A nanobody against thiamine-phosphate synthase

The site on bacterial thiamine-phosphate synthase posed a problem of mixed chemistry. Its helices and loops placed leucines and alanines beside aspartates and an arginine, so a binder had to cover nonpolar surface without leaving charged groups cut off from water or a partner. All structures and binding outcomes described here were computed, and none was measured.

Target sequence: MTDLSLHLVTDHRVPFSRLRDIVDAAVGAGVTVVQLRDKLASGGELFARTLDLADVVAGRCTFVVDDRLDIVLAARDRGARVDGIHLGQSDLPVDAARALLGPDALVGWTANTPAHLAAAAAFPEGTVDYLGVGVIRATATKPDHPQPLGVDGFAELAASTALPCVAIGGIGVDDVAALRRAGAAGVAVVSAVCAADDPGAVVRELRAAAA

Starting nanobody sequence: QVQLVESGGGLVQPGGSLRLSCAASGFSLSSEDVLFVGWFRQAPGQGLEAVAAITPDIGFTYYADSVKGRFTISRDNSKNTLYLQMNSLRAEDTAVYYCAALVNDYGAGPRVVAYWGQGTLVTVSS

Computed backbone of the complex, before any changes:
Amino acid sequence: MTDLSLHLVTDHRVPFSRLRDIVDAAVGAGVTVVQLRDKLASGGELFARTLDLADVVAGRCTFVVDDRLDIVLAARDRGARVDGIHLGQSDLPVDAARALLGPDALVGWTANTPAHLAAAAAFPEGTVDYLGVGVIRATATKPDHPQPLGVDGFAELAASTALPCVAIGGIGVDDVAALRRAGAAGVAVVSAVCAADDPGAVVRELRAAAA
Amino acid sequence: QVQLVESGGGLVQPGGSLRLSCAASGFSLSSEDVLFVGWFRQAPGQGLEAVAAITPDIGFTYYADSVKGRFTISRDNSKNTLYLQMNSLRAEDTAVYYCAALVNDYGAGPRVVAYWGQGTLVTVSS
Repeated sequence: MTDLSLHLVTDHRVPFSRLRDIVDAAVGAGVTVVQLRDKLASGGELFARTLDLADVVAGRCTFVVDDRLDIVLAARDRGARVDGIHLGQSDLPVDAARALLGPDALVGWTANTPAHLAAAAAFPEGTVDYLGVGVIRATATKPDHPQPLGVDGFAELAASTALPCVAIGGIGVDDVAALRRAGAAGVAVVSAVCAADDPGAVVRELRAAAA
Repeated sequence: QVQLVESGGGLVQPGGSLRLSCAASGFSLSSEDVLFVGWFRQAPGQGLEAVAAITPDIGFTYYADSVKGRFTISRDNSKNTLYLQMNSLRAEDTAVYYCAALVNDYGAGPRVVAYWGQGTLVTVSS
């Protein structure tokens, strides 16, 4: 089973050379999932970055790509270790992603409302492996978010599904224990790590708070 | 109105060949908005299996391991048609074959939409 406890989701505003260093430090410090998210990069740029980050992660944790199933397929064909994909509500249908990636790939899906969770329950078993549930708090990283859920809103949604729920959006170290008590299988951070002077130190703090 | 219409299915003996066609209308197969166009199949009582696909943005062509070397996907942009050439057919290739396209749709906002054909039956039997 995939360890979902601590995700790093990348921030496209960070230059890629710095992002490589952040990911390396974060994985060394105990991140369990890296999600490459860059909605502005061209297909060719994102493909190259996917290959590069797969090499940086080097199988030390789970590595997924946001949105671009075509890039995941191409990277896997080149022999890169890309373990799966994360999809939003406006992205590729999750059942098509499962069919193309096979039964062993990790497929994540954003689900922020009771209607989204009901849709997730309607999929055949094994279509989706985990839900990203947010945003917890307002954040500059995703400024067009719906109204924040807070820890209580997260808990209500997580209680309504058997799928593992990963909390995302505006999460810092002080939120981790409350989210775990609320039923989170893990937390996902972006700016808390990507904007940090010492990403490894922040990851160790996040890990300690989850313990 | 986006449509995908498959044709070319039928009964064929093991070792034989068929060519499936998928005529697209309402969008261009050569469009930058097409992220994926390809073939899926479903045998009776089985789940959906991806067979072959073209991913135009990055120029990758996908084949399932079960069909590599036997099936060839191609497209003819002047006819806006996707093809699947199926050679050396086997009984396990029996299925309903679906054409599908994954397209950026900028209606109410950017999103990826899947369009599916109605399917064409391929039966491989002596």

Residues are numbered sequentially along each chain, without an antibody numbering scheme. At the start, the binder's second recognition loop, CDR2, lay against target Gly43 and the stretch from Arg68 to Asp77. CDR3 met the target loop from Ser90 to Pro93, while CDR1 and the framework reached target Leu100.

The first design changed binder phenylalanine 60 to isoleucine, which was predicted to leave it binding far less tightly. In CDR2, Phe60 had rested on target Leu73, Ala74 and Asp77. With isoleucine, no reliable arrangement of the complex emerged, perhaps because a smaller, branched side chain could not cover the helix as the flat ring had.

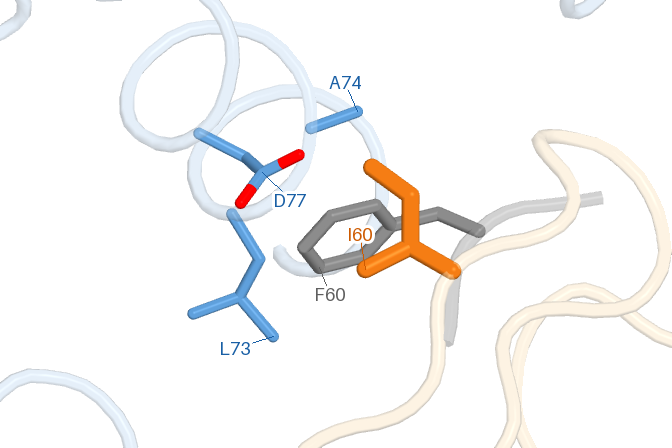
Phenylalanine 60 (gray) to isoleucine (orange) is shown beside target Leu73, Ala74 and Asp77 (blue). Throughout, dashed lines are the polar contacts of just the one model drawn; the text counts only contacts that most of the models share.

Had the binder taken phenylalanine 60 to tryptophan instead, the expected result would have been a large loss of binding. Its placement was again uncertain. Aromatic character alone was apparently insufficient, and the larger ring may have fitted poorly against target Leu73 and Ala74.

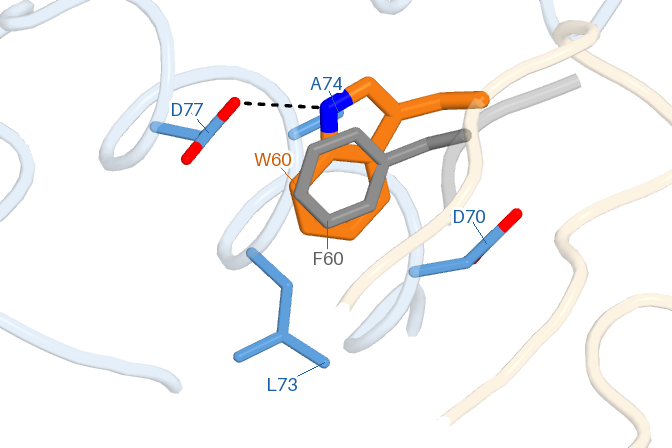
Phenylalanine 60 to tryptophan is shown with target Asp70, Leu73, Ala74 and Asp77.

Carrying aspartate 57 to threonine in CDR2, the modelled complex appeared far less stable than the running best, still the starting nanobody. Asp57 had formed a salt bridge with target Arg68, despite lying near the negative charge of target Asp70. Neutral threonine gave no dependable binding geometry, suggesting that the attraction had outweighed the repulsion.

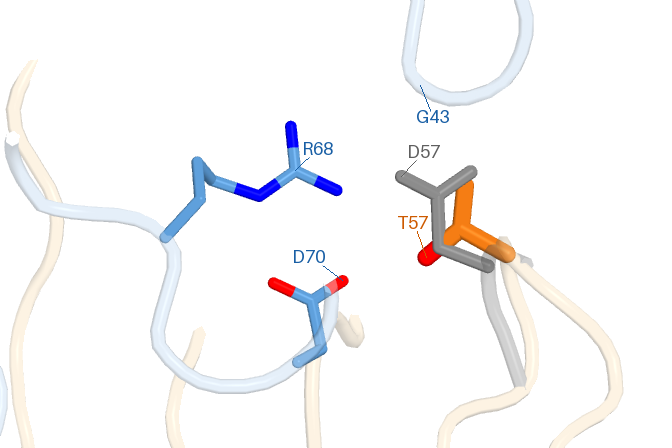
Aspartate 57 to threonine is shown with target Gly43, Arg68 and Asp70.

Leucine 35 to valine, in CDR1, left the binder with tighter predicted binding, and this design became the running best. Leu35 had only grazed target Asp70, and Val35 made no consistent contact, so its own contacts did not explain the gain. The shorter side chain may have let neighbouring residues settle differently.

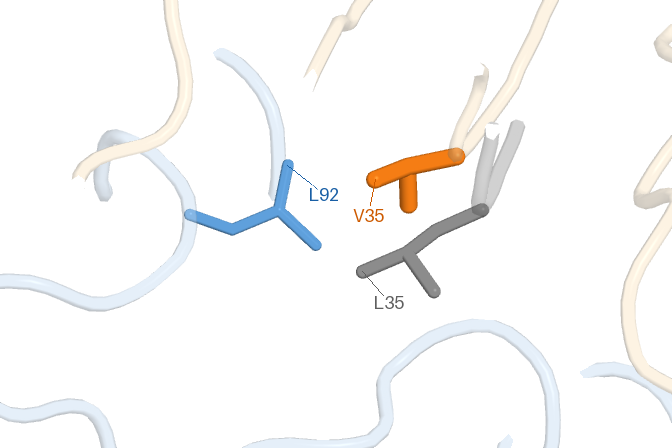
Leucine 35 to valine is shown with target Leu92.

With Val35 retained, aspartate 57 to tyrosine brought a large computed loss of binding. A bulky, neutral ring replaced the carboxylate that had paired with target Arg68, and the binder could not be placed reliably. Either lost charge or added size could have been responsible.

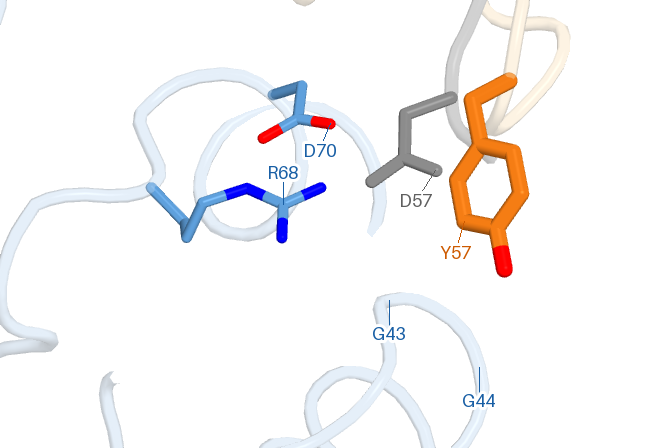
Aspartate 57 to tyrosine is shown with target Gly43, Gly44, Arg68 and Asp70.

With phenylalanine 36 to glycine in CDR1, the predicted complex looked much less stable. In the running best, Phe36 had touched target Leu69, Asp70, Leu73 and Leu100. Glycine removed the ring covering those leucines and allowed more backbone freedom, either of which might explain why no clear bound arrangement was found.

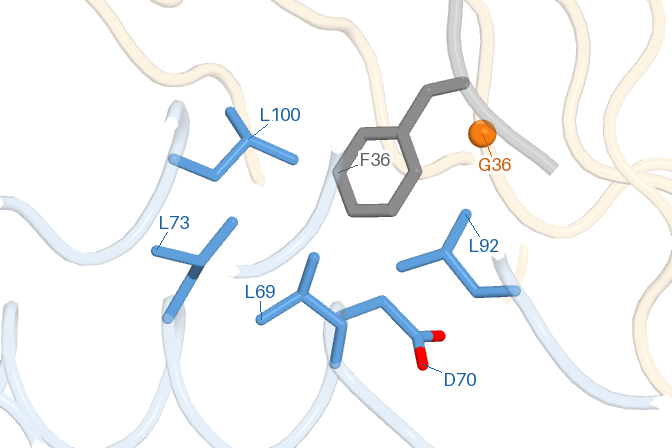
Phenylalanine 36 to glycine is shown with target Leu69, Asp70, Leu73, Leu92 and Leu100.

Phenylalanine 36 to alanine was expected to leave the binder holding far less tightly, and its position was again unresolved. Alanine restrains the backbone more than glycine does, so the missing ring against the target leucines was the likelier common cause.

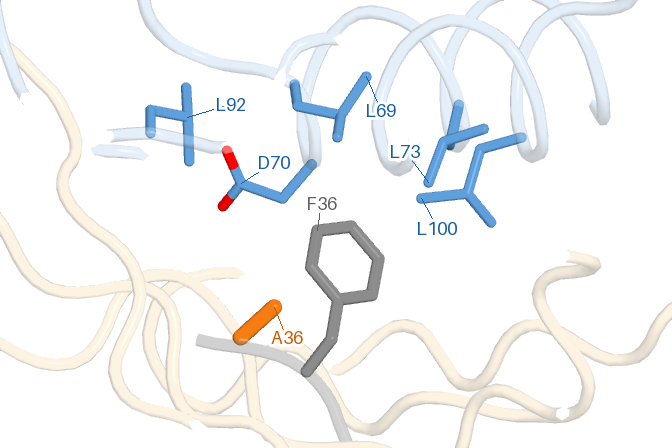
Phenylalanine 36 to alanine is shown with target Leu69, Asp70, Leu73, Leu92 and Leu100.

Had the binder adopted isoleucine 58 to tryptophan, the predicted result would have been a steep loss of binding. Ile58, in CDR2, had fitted against target Gly43, Asp70 and Ile71. The variant yielded no convincing complex, plausibly because a double ring needed more room than was available so close to the target's helices.

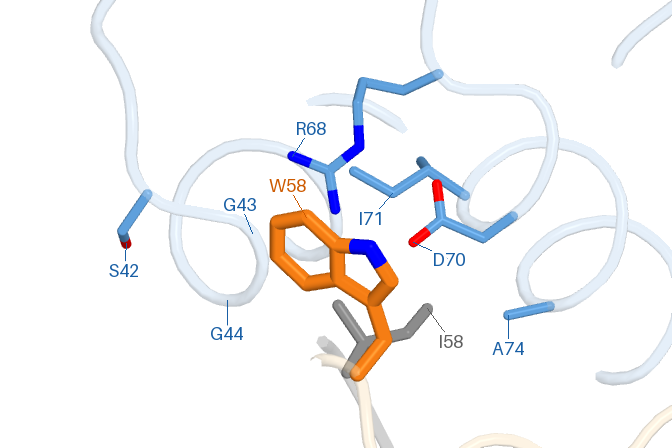
Isoleucine 58 to tryptophan is overlaid on the earlier design's pose, near target Gly43, Asp70 and Ile71.

Bearing aspartate 57 to serine, the computed complex appeared far less stable than the running best, with no settled geometry. Serine is small and can form hydrogen bonds, so the lost charge opposite target Arg68 was a better explanation than crowding.

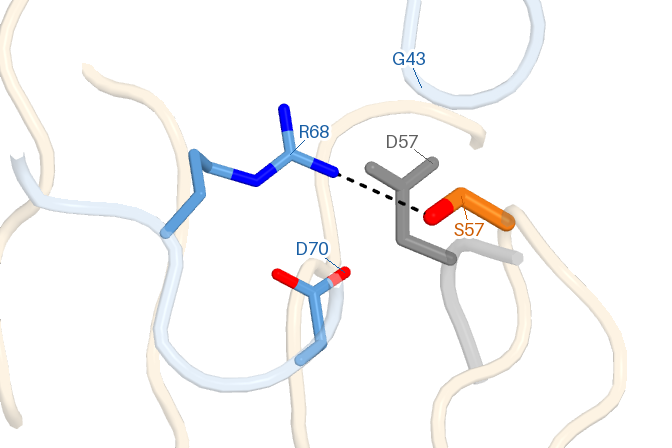
Aspartate 57 to serine is shown with target Gly43, Arg68 and Asp70.

Aspartate 57 to lysine left predicted binding far weaker. Lysine could in principle have paired with target Asp70, but it also put a positive charge where the partner of target Arg68 had been. No trustworthy placement emerged, consistent with a need for negative charge here.

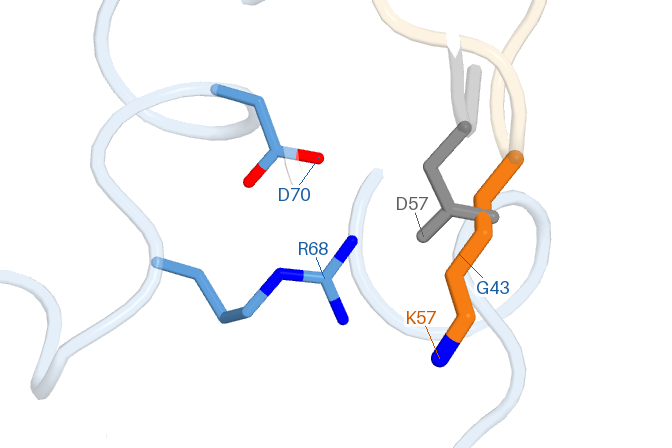
Aspartate 57 to lysine is shown with target Gly43, Arg68 and Asp70.

For isoleucine 58 to proline, the expected result was a large loss of binding. The fit against target Gly43, Asp70 and Ile71 gave way to an ill-defined complex. Proline has less reach and constrains the backbone, so it may have disturbed both the packing and the shape of CDR2.

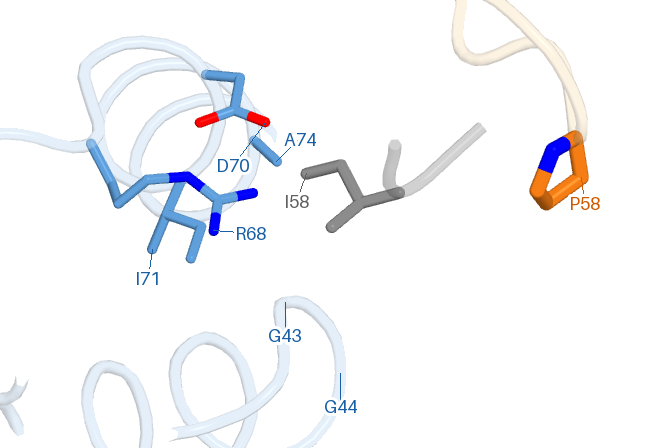
Isoleucine 58 to proline is overlaid on the earlier design's pose, near target Gly43, Asp70 and Ile71.

Carrying valine 112 to arginine in CDR3, the modelled complex appeared less stable than the running best. Val112 had lain against target Asp91, Leu92 and Pro93. Arginine instead formed a salt bridge with target Asp67 while approaching the positive target Arg68. The new pairing apparently did not repay the lost packing and added repulsion.

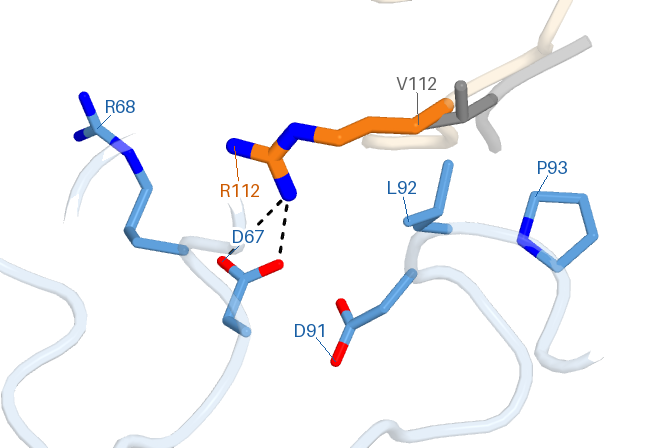
Valine 112 to arginine is shown with target Asp67, Arg68, Asp91, Leu92 and Pro93.

Threonine 55 to phenylalanine, in CDR2, was predicted to tighten binding, and it joined Val35 in the running best. Threonine had touched only target Asp70, whereas the ring also reached Leu73. Elsewhere, binder Leu102 gained contact with target Pro93. Burial of more nonpolar surface probably contributed.

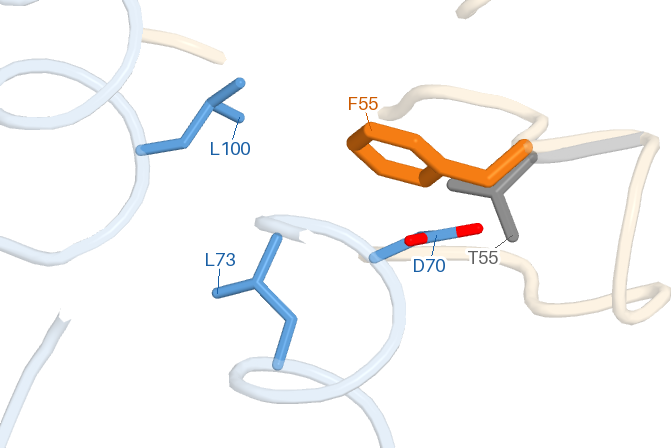
Threonine 55 to phenylalanine is shown with target Asp70, Leu73 and Leu100.

Had this binder taken on phenylalanine 60 to arginine, the computed result would have been a severe loss of binding. Target Asp77 offered a possible charge partner, yet the binder found no well-defined position. Arginine presumably could not replace the ring's fit on target Leu73 and Ala74.

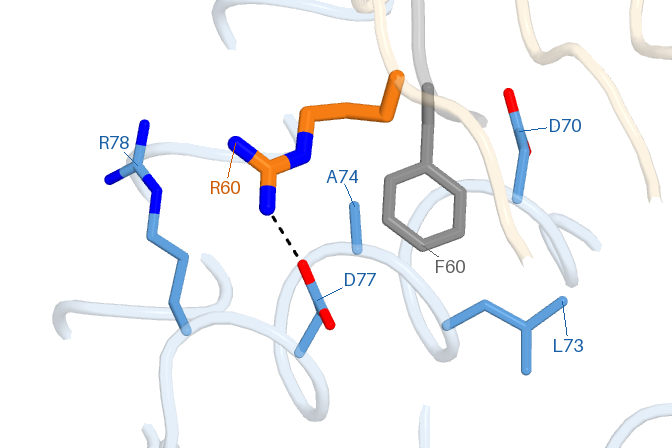
Phenylalanine 60 to arginine is shown with target Leu73, Ala74, Asp77 and Arg78.

With leucine 102 to phenylalanine in CDR3, the predicted complex appeared far more stable, and the substitution was carried forward. The ring kept leucine's contacts with target Leu92 and Pro93 and extended to Ala96, probably covering this nonpolar patch more fully. The gain came even though binder Phe36 lost contact with target Leu100.

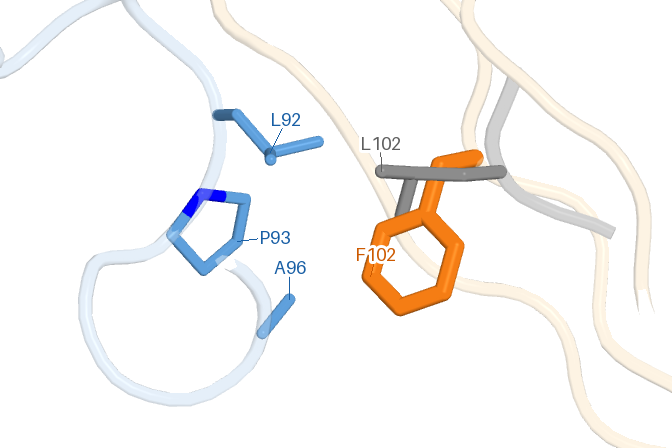
Leucine 102 to phenylalanine is shown with target Leu92, Pro93 and Ala96.

Valine 103 to alanine, also in CDR3, left predicted binding about as tight, and the running best kept its valine. Neither side chain touched the target consistently, which probably explained the indifference.

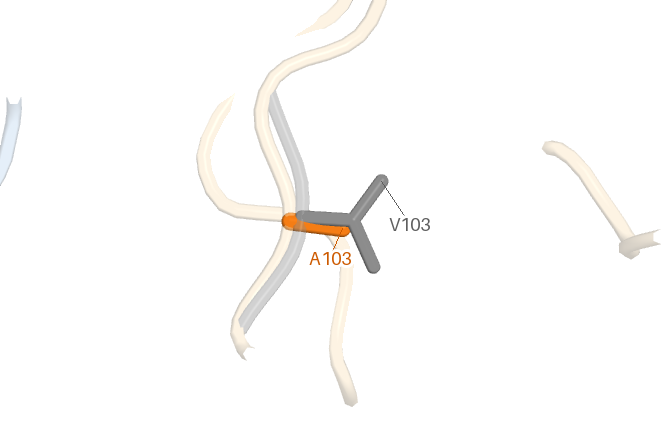
Valine 103 to alanine is shown with no target residue close enough to draw.

The best design overall combined leucine 35 to valine, threonine 55 to phenylalanine and leucine 102 to phenylalanine. Its predicted binding was far better than that of the start, and its interface was modelled with confidence.

Final nanobody sequence: QVQLVESGGGLVQPGGSLRLSCAASGFSLSSEDVVFVGWFRQAPGQGLEAVAAIFPDIGFTYYADSVKGRFTISRDNSKNTLYLQMNSLRAEDTAVYYCAAFVNDYGAGPRVVAYWGQGTLVTVSS

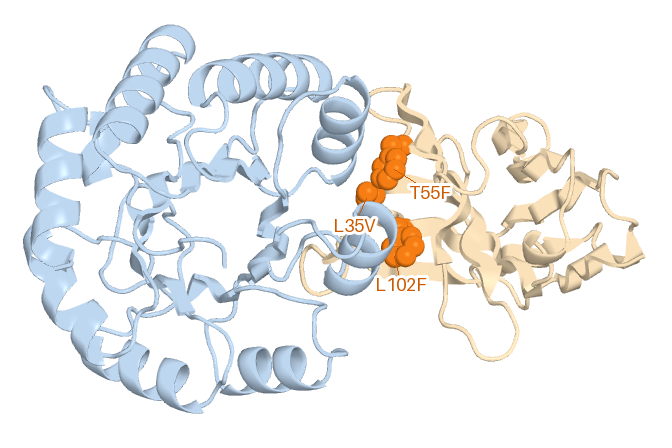
The whole final complex is shown with the target pale blue, the binder pale orange and the substituted side chains as orange spheres.

Taken together, the predictions favored fitted nonpolar side chains alongside one salt bridge. In CDR2, they favored Phe55 over target Leu69, Asp70, Leu73 and Leu100, and Phe60 on target Leu73, Ala74 and Asp77. Between these, Asp57 supplied the negative charge for target Arg68, and Ile58 suited the space by target Gly43 and Ile71. In CDR3, they favored aromatic Phe102 and compact Val112 around target Leu92 and Pro93. In CDR1, they preferred valine at 35 and a ring at 36, which finally rested on target Leu92. Binder Phe40, Ala50 and Tyr62 also met target Leu100 but were never varied.

The predictions disfavored neutral or positive replacements at binder position 57, very small residues at 36, tryptophan or proline at 58, isoleucine or tryptophan at 60, and arginine in place of nonpolar packing at 60 or 112. Added bulk was favored at 55 and 102, where a phenylalanine ring reached more of the target's nonpolar surface.